# Minibinder substitutions against 8-oxo-dGTP diphosphatase

The target was 8-oxo-dGTP diphosphatase from Gammaproteobacteria.

Target sequence: MSILKEIHVAVGVVKRNDTFFICKRSKEQHQGGLWEFPGGKVEPGESVFEALSRELSEEIGIQVHSSTPFMVIQHRYSDKNVRLDVHLVEDFEGEPLGAEGQECTWVSNEKLDEYDFPKANEEILKKLLKC

Starting binder sequence: SPEEEARHERELQEAIREIMAMLEVLQPGEEDEAIRRFIRAMERLKTAEQRKRLAEWMARELRRRGYEKTAEDVDELGEIFDQIFANQ

Every effect was judged from a predicted interface, so structures and outcomes alike were computed rather than measured.

## Helices 2 and 4 of the binder

Round 1 changed the binder by D75N, with no net effect on predicted binding. On helix 4, asparagine kept the aspartate's hydrogen bond to target H30 and added one through its backbone, which suggested that the charge was dispensable. The starting design remained the reference, meaning the best design so far.

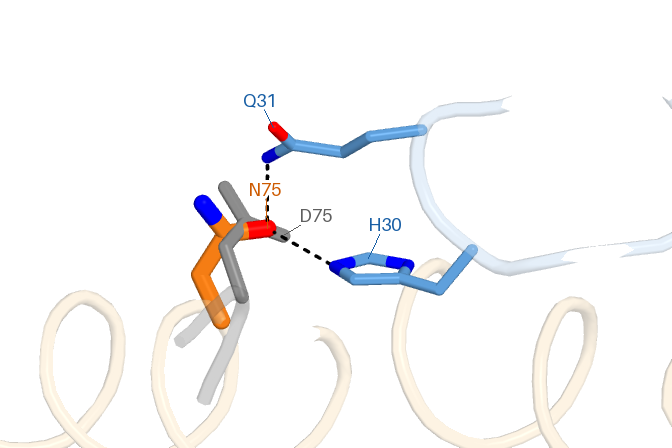
D75N beside target H30 and Q31, with the old side chain gray, the new one orange and target residues blue. In every panel, a dashed line is a polar contact in that particular model; the text follows the consensus of the predictions, so the two can differ.

Benchmarked against the reference, the I39N/E43H/D75N variant of round 2 ranked far lower for predicted binding. On binder helix 2, I39 had packed against target K80 and E43 had formed a salt bridge with it. The variant could not be placed reliably on the target. Since D75N alone was tolerated, one or both helix 2 substitutions were the likely cause.

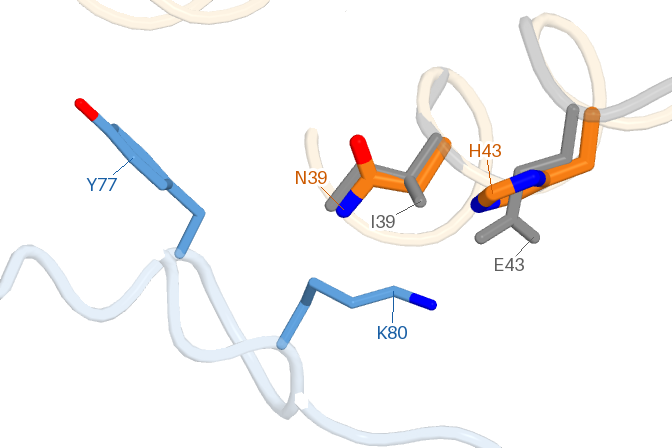
E43H and I39N near target Y77 and K80, with the variant laid onto the reference pose.

In round 3, E79V outperformed the reference by a wide margin in modelled binding. The helix 4 glutamate had lain against target Q31 and P118, whereas valine lay against R25 and P118. A compact nonpolar side chain plausibly suited the proline ring and avoided the cost of burying a charge. Binder R40 also gained a salt bridge to target D79. This variant became the reference.

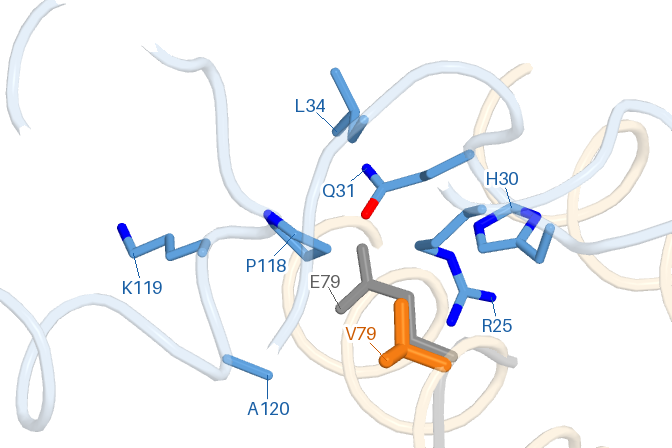
E79V among target R25, Q31, P118 and their neighbours.

## The target's H30 loop, I7 and K119

Round 4 set D32W/K52E/E72Q/N87H against the reference, and predicted binding was indistinguishable. On binder helix 3, K52 had covered target K27, E28 and Q29, but E52 packed only against Q29. Binder W32 kept a backbone hydrogen bond to target S78, Q72 lost the salt bridge to target K119, and H87 lost hydrogen bonds to target E55 and E58. Those lost contacts may have mattered little, or been offset by gains such as a hydrogen bond from binder E56 to target H30. The set was dropped.

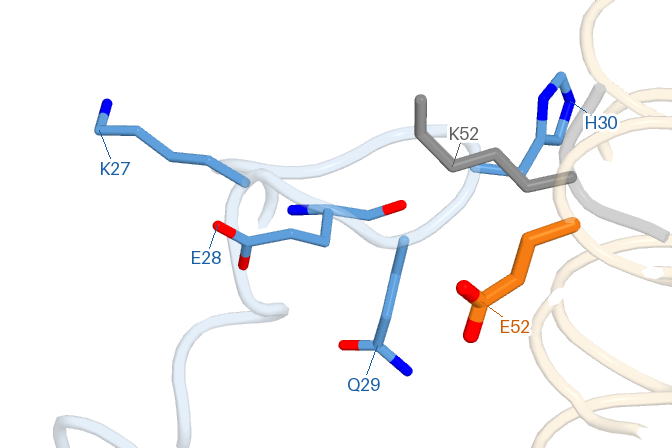
K52E beside target K27, E28, Q29 and H30.

Following E49F/A55S/F81R/I84V in round 5, the target was expected to be bound far worse than by the reference. On binder helix 3, F49 gained packing with target E28, and S55 stayed against target H30. On helix 4, V84 kept target I7 but lost K41, while R81 only grazed target H30. Replacing phenylalanine with a charged residue may have disturbed the binder's own packing, though no substitution was isolated.

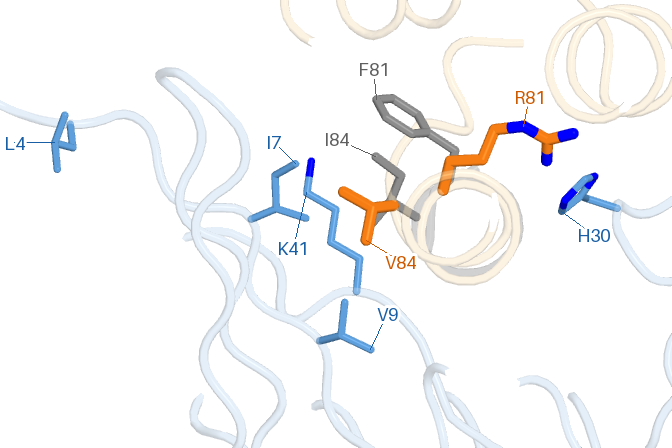
I84V and F81R with target I7, V9, H30 and K41.

Round 6 altered the binder by E72Q alone, and computed binding stayed about level. The salt bridge from helix 4 to target K119 became a hydrogen bond, so a neutral polar partner seemed sufficient. The reference kept E72.

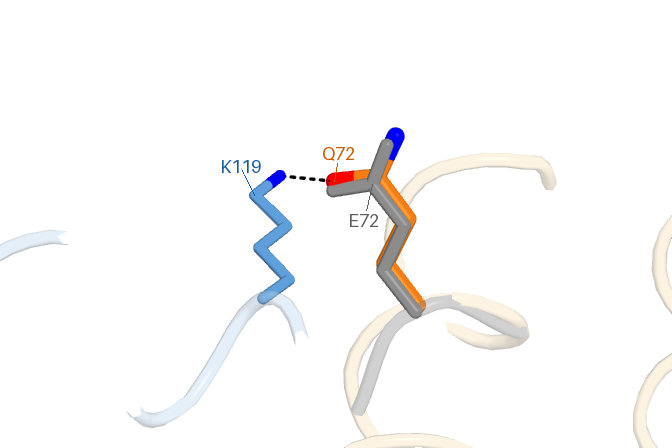
E72Q next to target K119.

Compared with the reference, R36N/K52Q/D73Y/D75Q ranked far lower for predicted binding in round 7. Binder N36 gained hydrogen bonds to target S78 and D79, and Y73 reached target H75. However, binder Q52 left target K27 and E28, Q75 lost the hydrogen bond to target H30, and E76 lost its bond to target Y77. The larger side chains on helix 4 may have shifted the fit, but the cause could not be assigned.

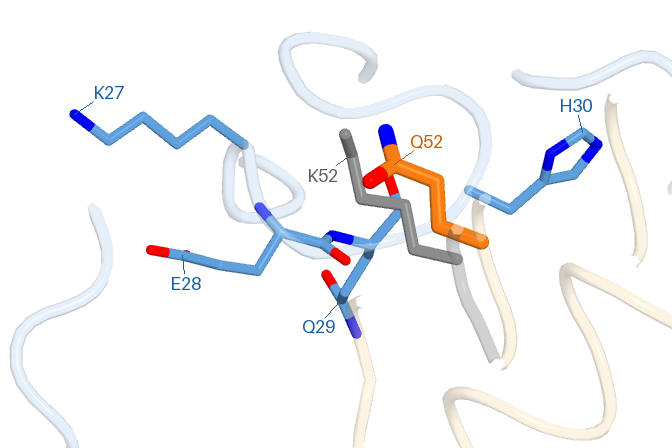
K52Q alongside target residues K27 to H30.

## Around target Y77

The round 8 substitution, E76Y, matched the reference in modelled binding and was not kept. On helix 4, tyrosine gave up the glutamate's hydrogen bond to target Y77, retained packing with Y77 and A120, and added target H75. The extra aromatic surface may have balanced the lost bond.

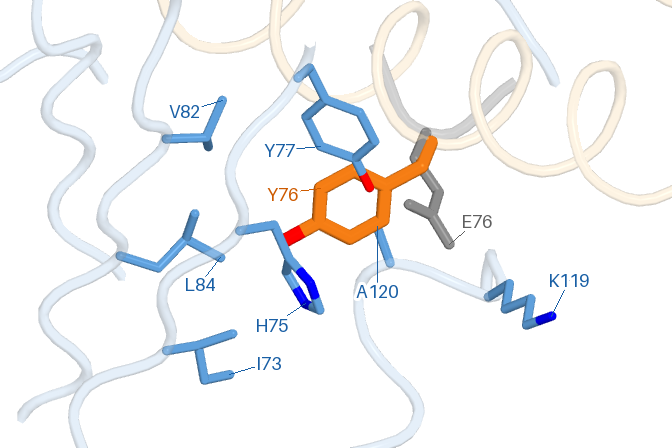
E76Y among target H75, Y77, A120 and nearby residues.

When D73N was set against the reference in round 9, predicted binding was about the same. Both side chains rested on target Y77 from helix 4, suggesting that shape counted more than charge here. The reference was unchanged.

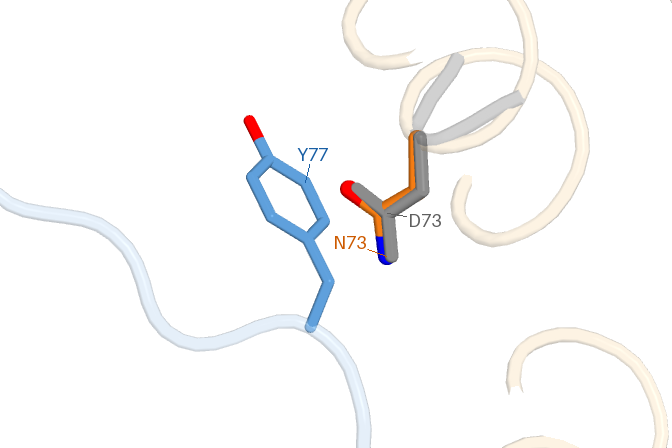
D73N beside target Y77.

After I35W in round 10, the target was predicted to be bound far more weakly. Like isoleucine, the helix 2 tryptophan touched target Y77 and S78. Yet binder I39 and E76 stopped packing against Y77, and the salt bridge from binder R40 to target D79 disappeared. The bulky ring probably displaced its neighbours from this part of the target.

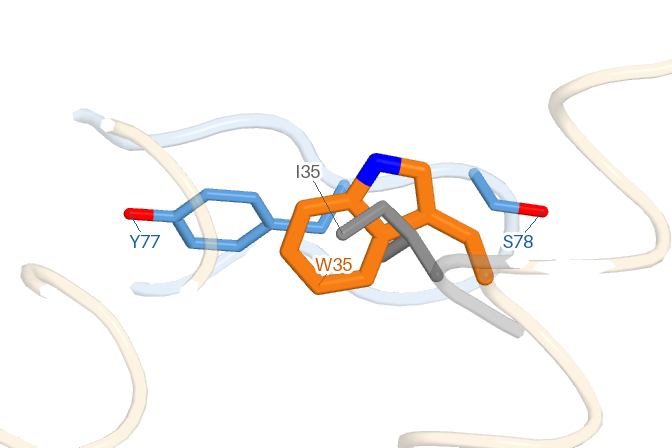
I35W against target Y77 and S78.

## Target K119, A120 and the I7 strand

Round 11 changed the binder by A55T/E76V/N87H, and predicted binding was enhanced. Binder T55 packed against target H30, as alanine had. Binder V76 left target Y77 and lay against K119 and A120, while H87, in the binder's terminal loop, bonded to target E58 but no longer to E55. Binder V79 also gained target A120. Closer nonpolar packing there may have helped, but no single substitution could be credited. All three entered the reference.

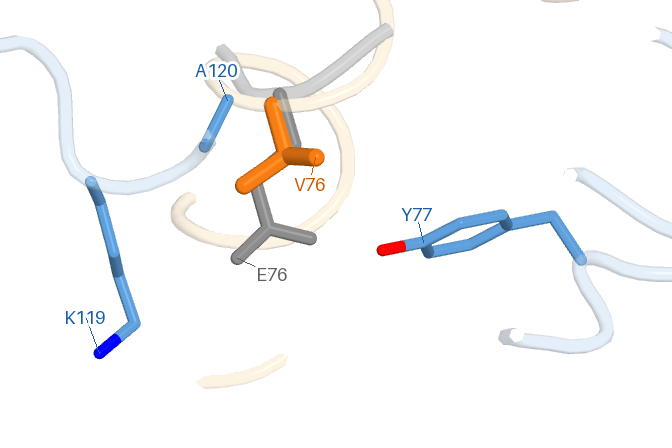
E76V with target Y77, K119 and A120.

Against this new reference, the P2E/R40D/V76E/Q83M variant of round 12 ranked lower for computed binding. Binder position 2 made no lasting target contact, E76 kept the valine's packing partners, and position 40 switched its salt bridge from target D79 to K80. On helix 4, M83 packed against target V9, V11 and G39 but lost the glutamine's hydrogen bond to the backbone of target G40. Leaving that backbone without its polar partner was one possible cost.

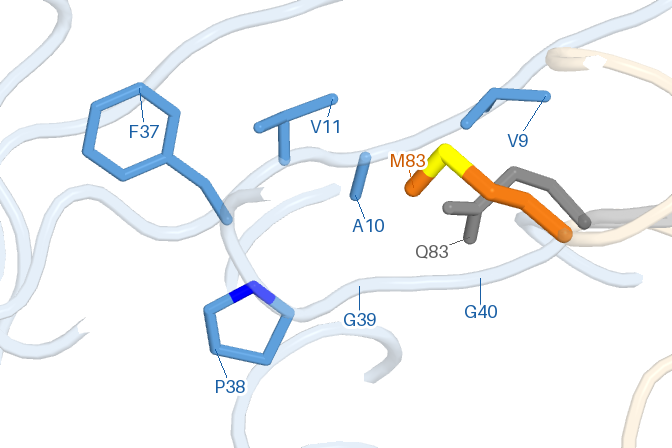
Q83M near target V9, V11, G39 and G40.

In round 13, the set R36S/V76E/F81L/I84A outperformed the reference in predicted binding and replaced it. Binder S36 formed a hydrogen bond to target D79, which arginine had only brushed. Binder L81 packed against target I7 more fully than phenylalanine had, while the small A84 largely withdrew from it. Binder E76 still touched target A120, and its return suggested that valine was not essential there. The individual contributions remained unresolved.

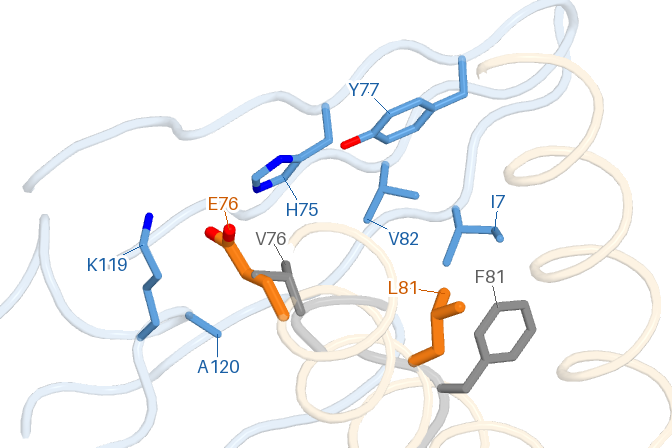
V76E and F81L with target I7, Y77, K119 and A120.

## Target D79 and K80

Round 14 compared S36E/E49K/D82Q/A84K with the reference, and modelled binding was far inferior. Binder E36 put a negative charge beside target D79, where serine had made a hydrogen bond, and Q82 on helix 4 lost the salt bridge to target R25. Either electrostatic change could have contributed to the drop. Binder K49 stayed at the fringe of target E28, and new packing of K84 against target I7 and K41 did not rescue the set.

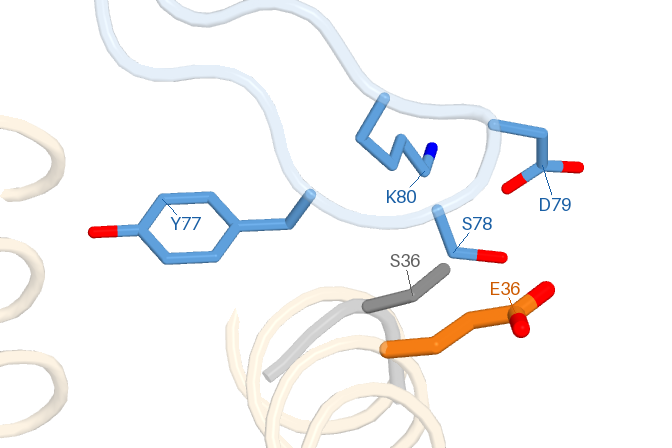
S36E beside target Y77, S78, D79 and K80.

Following I39L in round 15, the target was expected to be bound worse than by the reference. From helix 2, leucine reached target Y77 and V82 as well as K80. Meanwhile, binder D82, Q83 and F85 lost contacts with target Q29, G39 and I7, respectively. The different branching may have improved local packing at the expense of how helix 4 sat.

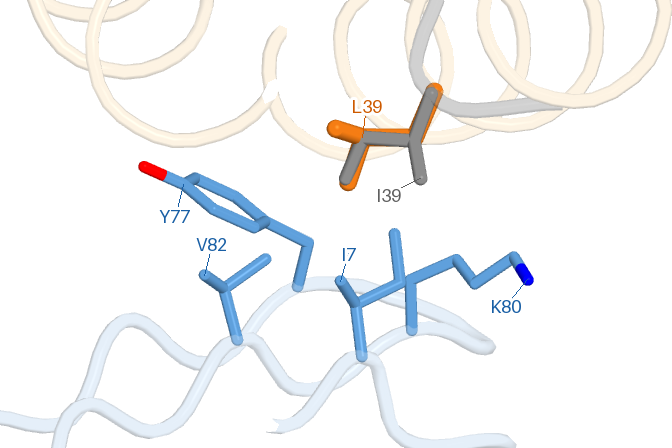
I39L among target I7, Y77, K80 and V82.

Round 16 modified the binder by R40D alone, and predicted binding improved. The helix 2 salt bridge moved from target D79 to K80. Binder S36 gained a hydrogen bond to that lysine, and binder I39 reached target I7. An acid facing K80 apparently outweighed the new proximity of positively charged binder R37. This pointed to other substitutions as the problem in round 12, although the background had differed. R40D was carried forward.

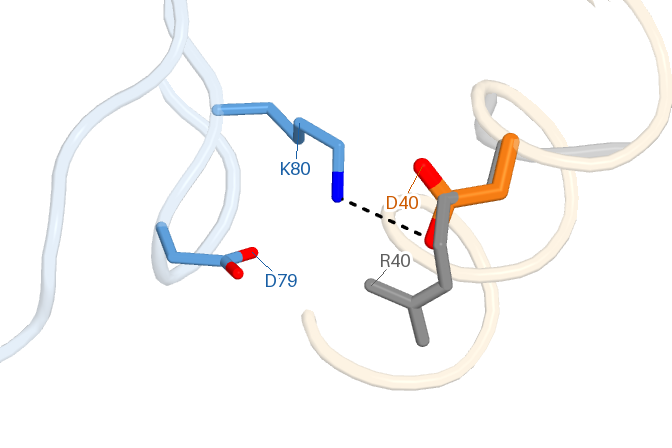
R40D with target D79 and K80.

## The nonpolar face of binder helix 4

Benchmarked against the reference, E33Q/V79S/L81I ranked lower for predicted binding in round 17. Binder Q33 lost the hydrogen bond to target S78, while I81 packed against target I7. Binder V79 had touched target R25, Q31, P118 and A120, but serine packed only against P118, with a backbone hydrogen bond to R25. A cost from lost nonpolar contact would agree with round 3, though V79S was not tested alone.

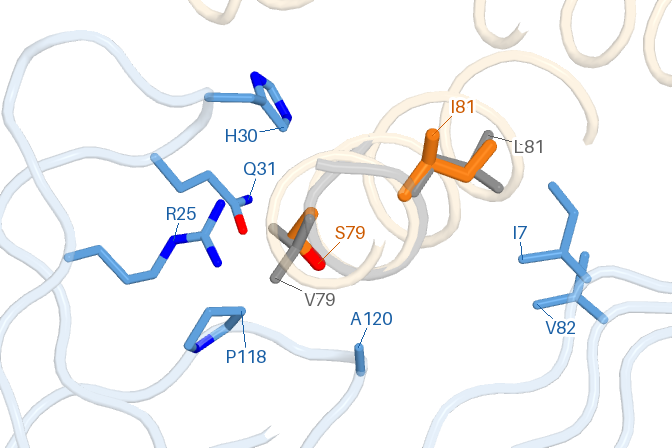
V79S and L81I with target I7, R25, Q31, P118 and A120.

In round 18, I80L matched the reference in computed binding and was not adopted. Both isomers packed against target L84 and A120, so this patch seemed to accept either branching pattern.

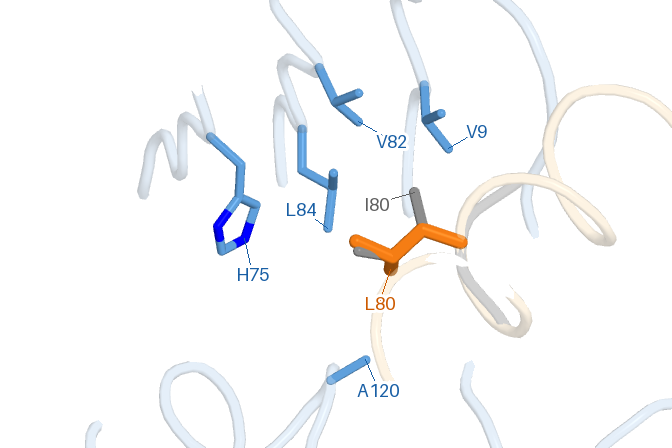
I80L near target V9, L84 and A120.

## The whole interface

The best design was the round 16 variant, which differed from the start by R36S/R40D/A55T/E79V/F81L/I84A/N87H. It ranked far above the start for predicted binding, and its interface was modelled with confidence.

Final binder sequence: SPEEEARHERELQEAIREIMAMLEVLQPGEEDEAISRFIDAMERLKTAEQRKRLTEWMARELRRRGYEKTAEDVDELGVILDQAFAHQ

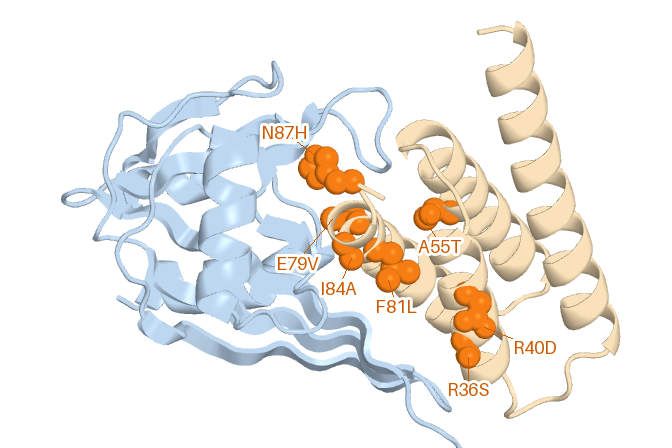
The final complex, with the target pale blue, the binder pale orange and side chains that differ from the start as orange spheres.

On binder helix 4, the predictions favored a compact nonpolar residue at position 79, facing target R25, P118 and A120. Valine there gave the largest gain. Either isoleucine or leucine served at binder position 80, while positions 72, 73 and 75 each tolerated a neutral amide and 76 accepted varied side chains. Evidence from combined substitutions also supported an acid at 82 for target R25, glutamine at 83 for the target backbone, and a nonpolar residue at 81.

On binder helix 2, the predictions favored isoleucine at 35 against target Y77, with isoleucine at 39 and aspartate at 40 against target K80. A small hydrogen-bonding residue at 36 appeared to suit target D79. On helix 3, binder K52, T55 and E56 met the target's H30 loop, though their separate value was untested.

The clearest changes to avoid, according to the predictions, were tryptophan at binder position 35 and leucine at 39. Less certain liabilities, seen only in combinations, were an acid at 36, a polar residue at 39, serine at 79, arginine at 81 and loss of the charge at 82.